The target is a pseudouridine synthase from Alphaproteobacteria: MAINGQVLVSPAVRITATDAVTVEGEIIAAHAPTRLWRYHKPRGLVVTHRDPEGRRTVFDALPESLPRVVSVGRLDLNSEGLLLLTNDGTLARRLELPANGWVRRYRVRVHGVVDPARLVPLAHGTTIDGIVYGPIRATLDRVQGANAWLTVSLQEGRNREIRHVMEQCGWSVNRLIRVSYGPFQLGHLIERTVEEVPGKVLREQLGLRAHPRKLAQEESA

The starting binder is a 94-residue minibinder: RSLAEYEAEDIQTRYRNLMHAVERVRKNPNVAIDELEMYLEDAQKTLKEVKEFLQWRLKFDPGNKALLAELKRMIADLKKAIAVFKKRLKERRQ

Modelled complex:
Amino acid sequence: MAINGQVLVSPAVRITATDAVTVEGEIIAAHAPTRLWRYHKPRGLVVTHRDPEGRRTVFDALPESLPRVVSVGRLDLNSEGLLLLTNDGTLARRLELPANGWVRRYRVRVHGVVDPARLVPLAHGTTIDGIVYGPIRATLDRVQGANAWLTVSLQEGRNREIRHVMEQCGWSVNRLIRVSYGPFQLGHLIERTVEEVPGKVLREQLGLRAHPRKLAQEESA
Amino acid sequence: RSLAEYEAEDIQTRYRNLMHAVERVRKNPNVAIDELEMYLEDAQKTLKEVKEFLQWRLKFDPGNKALLAELKRMIADLKKAIAVFKKRLKERRQ
């Protein structure tokens, strides 16, 4: 095996035979259409690629028909509802940016007696154990015995933020369901199912020029 | 704090709330049907989740005998809670 004398070619590119398409394949892959899916995440799945203790992940539960995807942000293990998935890591990072100012909306069921007056100050932010939480808009929707449903909107995603804020108010969280993320809605999507956002809708919301026709060509080959 | 500790905390919260619901149902024969239906659904889902959590911890942390015993106790209590809620629903629907 000669090196630097000549023989060594770029082995990673050639040996997998996938593709000495380094120049051409890169161009083709860079033009693959950006796709986005809504997933109705159940409780009990972690949003990480791999858990060191083997906890089931969202990615383990996805249909095999989906291409390789990454998540837009995260949901807690025991939170439910809308998780966005994409084949485009750059889009995922863009949609996570705090500078977007995007609102996350949740339906929250708490145990306890909810005094609506306690919700009003949350709109100005709160500090709990030295951690500053930004503005939270919360409304009481319904009382059901010792439980109450709230609608909660916020623009950040600090670790377990809604749970901590509710606990400070004296209420424990029984369910936490994300129903929207920016312009994207959970809607009527059934738990544990995934549905692609149509390319026209994605372009309109994000100003992307991605086109779904490249997907159809790859499928027919 | 670990993923297992967060899950245990969340399960313990729901478990305690369901034990309060059992006591409420035992003391009050007039608990609303839709409230009983919520408690039954909660208890059934929580039971499934505690069983799955127990199976996970048995595989990856079998030395934590205190947690394993607590989870087994929760399972037994949740089964009893489900029976209480089902019995009251049957009585109220007649």

The site on the target is rich in arginine. Loops supply R43, G44, V46, E53, R55, L77 and N78, a helical stretch supplies R160 and R163, and strands supply R109, H111, Q144, S172 and N174. The binder faces this surface with its first two helices. All structures and binding outcomes here are computed predictions, and none is measured in an assay. Each design is made from, and compared with, the parent sequence, meaning the best one so far.

What does Y6E+N17F do? In the binder's first helix, Y6 hydrogen-bonds to target N159 and lies against R160, while N17 touches target H111 and hydrogen-bonds to S172 and N174.

Result: Predicted binding is much weaker, and the binder cannot be placed with confidence. Phenylalanine cannot make asparagine's side-chain hydrogen bonds, a plausible cause, although the two substitutions are not separated.

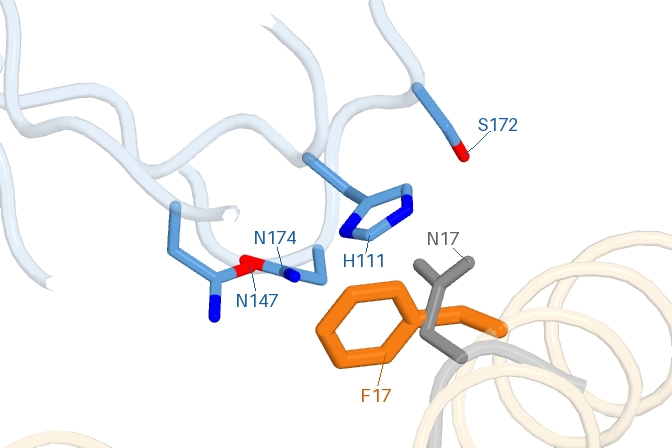
N17F near target H111, S172 and N174, with the old side chain gray, the new one orange and target residues blue. These views use one predicted model apiece and draw its polar contacts as dashes; the text follows the consensus of the predictions, so the two can differ.

How does E7Y+R57H fare? Binder E7, in the first helix, forms a salt bridge with target R55 and touches L77. Binder R57, in the second, pairs with target E53.

Result: The design is predicted to diminish binding greatly and gives no reliable complex. Removing two complementary charges at the same target loop may be the reason.

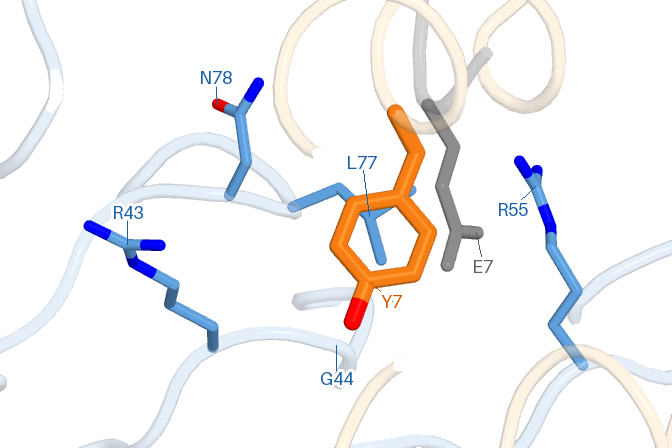
E7Y beside target R55, L77 and N78.

What follows from L3E+D34E? Binder L3, early in the first helix, rests against target V46, R55 and L77. Binder D34, in the second, pairs with target R142 and has a backbone hydrogen bond with Q144.

Result: There is a large predicted loss, and the binder's position is uncertain. A charge may sit poorly beside the target's nonpolar V46 and L77, but the longer acid at binder position 34 could also contribute.

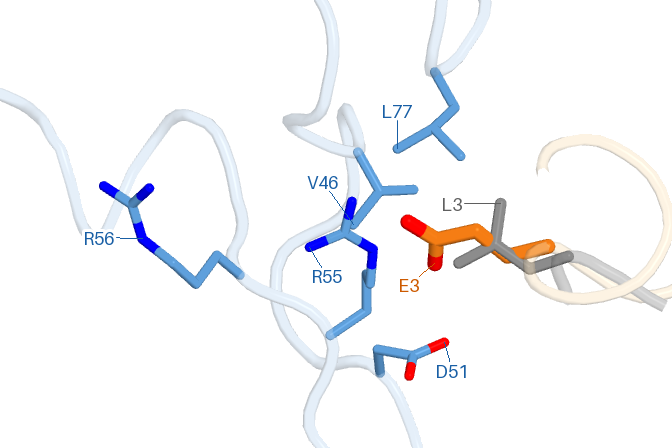
L3E overlaid on the parent's pose, near target V46, R55 and L77.

What is the effect of R14K+F60Y? Binder R14, in the first helix, lies against the similarly charged target R43. Binder F60, in the second, contacts target E53.

Result: Predicted binding is sharply reduced, with no dependable arrangement of the two chains. Both substitutions are chemically conservative, and the contacts do not explain so large a loss.

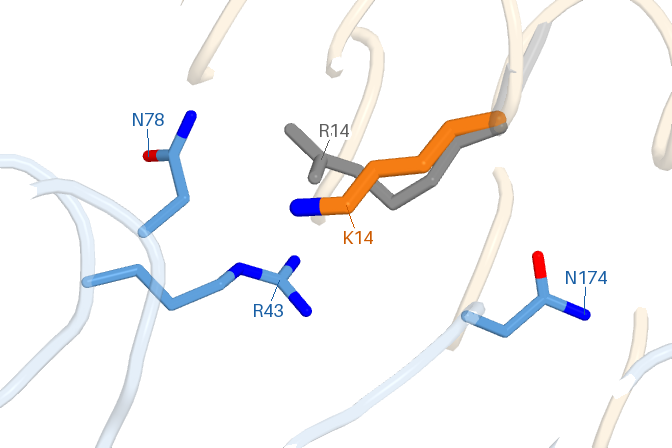
R14K overlaid on the parent's pose, near target R43, N78 and N174.

What about R14E+M38T? Binder R14 neighbors target R43, and binder M38, in the second helix, lies across target R109, Q144 and N147.

Result: Predicted binding is far weaker, and no trustworthy complex emerges. Glutamate could in principle complement target R43, so suspicion falls on threonine, which lacks methionine's reach. Neither substitution is tested alone.

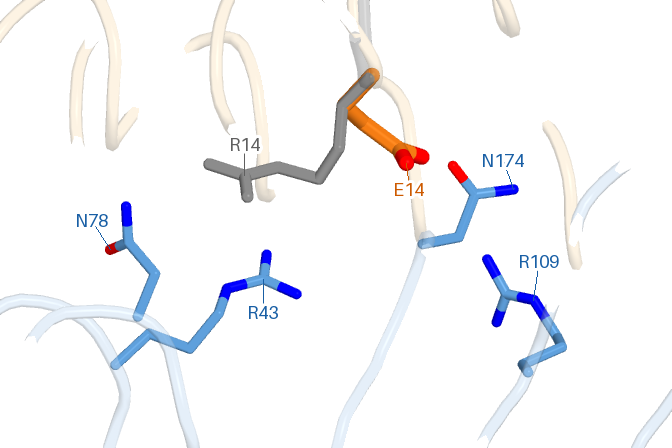
R14E overlaid on the parent's pose, near target R43, R109 and N174.

How does Y6D+R14Y compare? The parent sequence is still the starting binder, with Y6 against target N159 and R160, and R14 against target R43.

Result: The design is predicted to boost binding greatly and becomes the parent sequence. Binder D6 forms a salt bridge with target R160, and binder Y14 lies against target R43 and N174. Elsewhere, binder E7 gains a hydrogen bond to target N78, while binder D34 loses its links to target R142 and Q144. Adding an attraction and removing a repulsion probably suits this basic surface, though the credit cannot be divided. Since an acid fits at position 6, N17F becomes the likelier cause of the loss with Y6E+N17F.

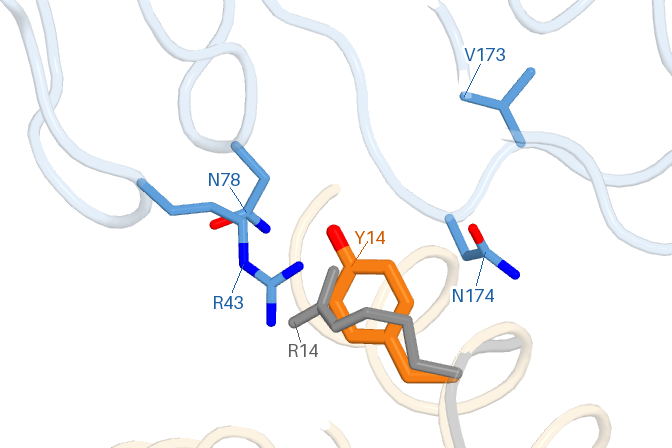
R14Y among target R43, N78, V173 and N174.

What happens with D10E+E35D? Binder D10, in the first helix, hydrogen-bonds to target N78 and forms salt bridges with R160 and R163. Binder E35, in the second, rests on target G145.

Result: A large predicted loss follows, without a confidently placed binder. Both charges are preserved, so length seems to matter. An extra methylene at position 10 may push the carboxylate out of line with its partners.

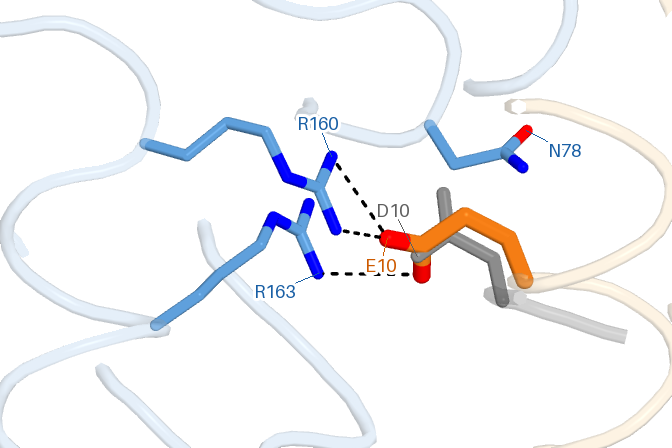
D10E beside target N78, R160 and R163.

What does L3V+R24Y do? Binder L3 now contacts target V46 and R55, while binder R24, late in the first helix, only grazes target G145 and A146.

Result: Predicted binding is essentially unchanged, and the parent sequence stays. Binder V3 keeps leucine's contacts and adds target L77, while binder Y24 finds no lasting partner. A smaller nonpolar residue appears sufficient at position 3, and position 24 looks peripheral.

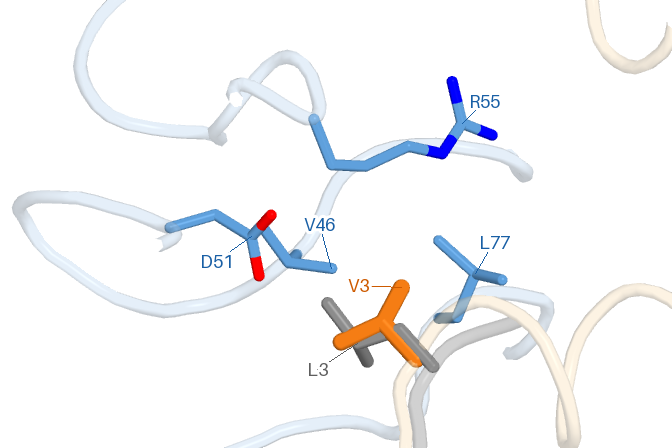
L3V near target V46, R55 and L77.

How does K45Y+W56R fare? Both positions are in the binder's second helix. K45 touches target R43 and is near R175, both also positive. W56 lies against target E53 and R55 and hydrogen-bonds to the E53 backbone.

Result: Predicted binding is improved, and both substitutions enter the parent sequence. Binder Y45 lies against target R43 and hydrogen-bonds to N78 and the G44 backbone. Binder R56 still contacts target E53 and R55, but loses the hydrogen bond and brings a positive charge near R55. Relief of repulsion at position 45 is a plausible source of the gain, though its share is not isolated.

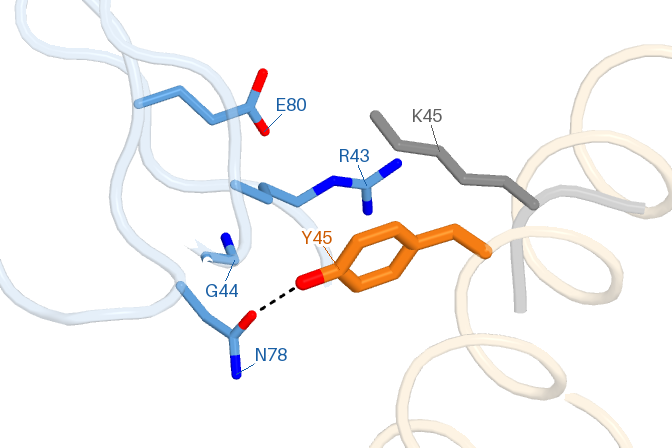
K45Y beside target R43, G44 and N78.

What is the effect of L3A+N30Q? In this parent sequence, L3 contacts only target R55, and N30 sits in a binder loop with no consistent target contact.

Result: Predicted binding is about the same, and neither substitution is kept. Binder A3 merely brushes target R55, suggesting that bulk at position 3 contributes little.

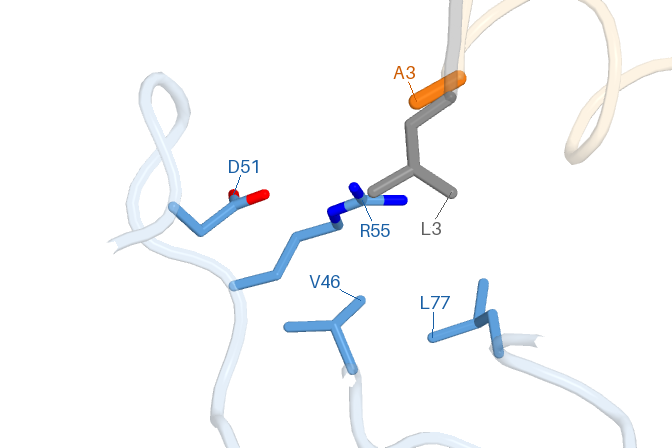
L3A near target V46, R55 and L77.

What follows from E35D+Y45F? Binder E35 rests on target G145, and binder Y45 touches target R43 while hydrogen-bonding to G44 and N78.

Result: There is no clear predicted gain or loss, so the parent sequence stands. Binder F45 lies against target R43 and G44 without the hydrogen bonds, implying that the uncharged ring matters more than the hydroxyl. Binder D35 only skims target Q144 and G145. Its tolerance here points to D10E as the damaging half of D10E+E35D.

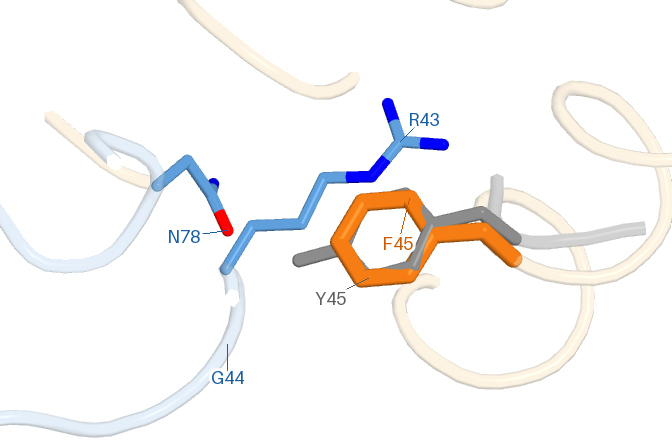
Y45F beside target R43, G44 and N78.

What about E35S+R56E? Binder E35 contacts target G145, and binder R56 lies along target E53 and R55, close to the latter's positive charge.

Result: Predicted binding is greatly reduced. Binder E56 gains a salt bridge with target R55 but no longer packs against that loop, and binder L3 and E7 also lose their packing on R55. Binder S35 makes only glancing contact. Lost packing, or an acid near target E53, may outweigh the new bridge, and removing the charge at position 35 may also cost something.

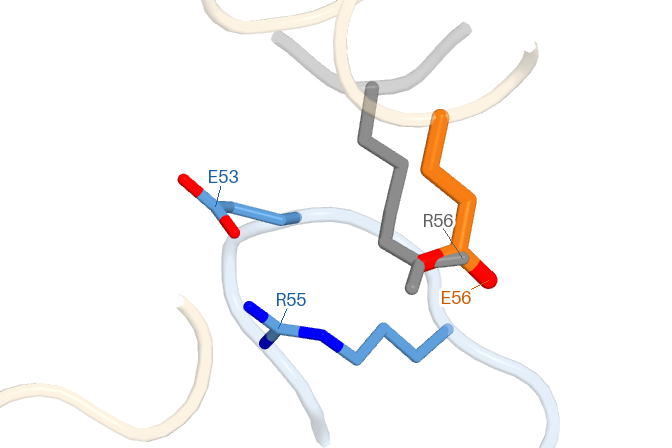
R56E beside target E53 and R55.

How does E35K+E41K compare? In the binder's second helix, E35 rests on target G145 and E41 just reaches target R175.

Result: The predicted loss is large. Binder K35 grazes target Q144 and G145, and binder K41 has no stable contact. Binder N17 loses its hydrogen bond to target N174, and binder D34 and M38 lose contacts with target Q144 and N147, respectively. Turning two acids into bases probably repels the arginine-rich site, even from positions with little direct contact.

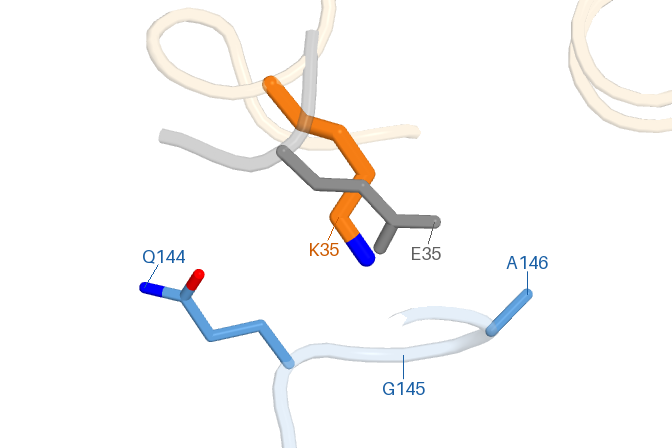
E35K near target Q144, G145 and A146.

What happens with L3V+Y14H? Binder L3 touches target R55, and binder Y14 now lies against target N78 and N174.

Result: Predicted binding holds roughly level, and the parent sequence is retained. Binder V3 still touches target R55, while binder H14 makes only light contact with target N78, V173 and N174. Close packing by tyrosine therefore seems dispensable at position 14.

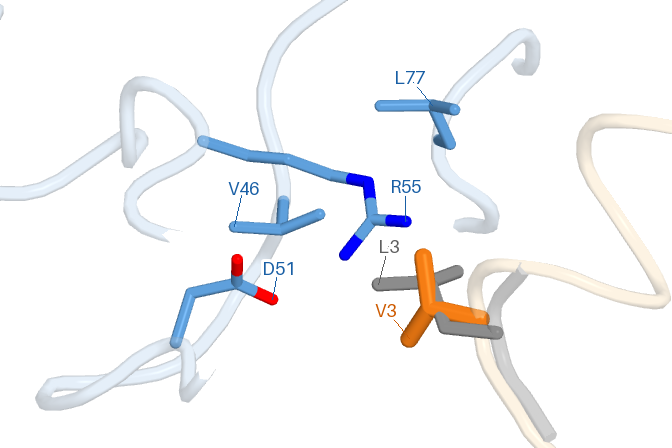
L3V with target V46, D51, R55 and L77.

What does L3I+E49N do? Binder L3 contacts target R55, and binder E49, in the second helix, hydrogen-bonds to target N78.

Result: Predicted binding is effectively unchanged, and the design is not carried forward. Binder I3 touches target V46 and R55, while binder N49 scarcely reaches target N78. The lost hydrogen bond appears minor, unless the added packing offsets it.

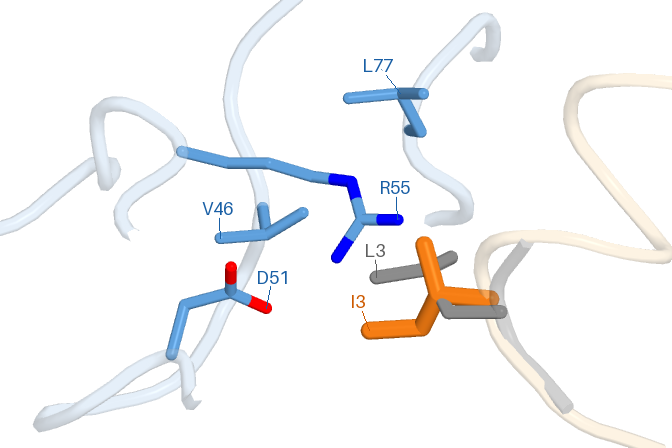
L3I near target V46, R55 and L77.

The best design overall is Y6D+R14Y+K45Y+W56R, with a confidently modelled interface and much stronger predicted binding than the start: RSLAEDEAEDIQTYYRNLMHAVERVRKNPNVAIDELEMYLEDAQYTLKEVKEFLQRRLKFDPGNKALLAELKRMIADLKKAIAVFKKRLKERRQ

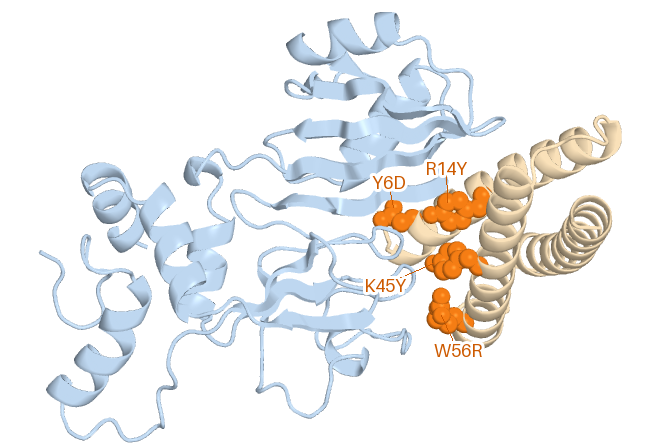
The final complex, with the target pale blue, the binder pale orange and the side chains that differ from the start as orange spheres.

The predictions favor a binder that meets this target's arginines with acids. Binder D6, E9 and D10 pair with target R160, with D10 also reaching R163. Binder E7 pairs with target R55, and binder D42 with target R109. Position 10 appears to need the short side chain of aspartate. Near target R43 and N78, the predictions favor uncharged rings over positive side chains: tyrosine or histidine at binder position 14, and tyrosine or phenylalanine at 45.

They also favor keeping binder N17 for hydrogen bonds to target S172 and N174, binder M38 for packing on the target's strands, and binder R56, R57 and F60 around target E53, although these inferences all rest on paired substitutions. Binder position 3 accepts nonpolar side chains of several sizes, and positions 24, 30 and 49 tolerate the changes tried.

The predictions argue against an acid at binder position 3 or 56, an aromatic residue at 7 or 17, and lysines in place of the acids at 35 and 41. Neither a conservative substitution nor a new salt bridge guarantees that predicted binding is preserved.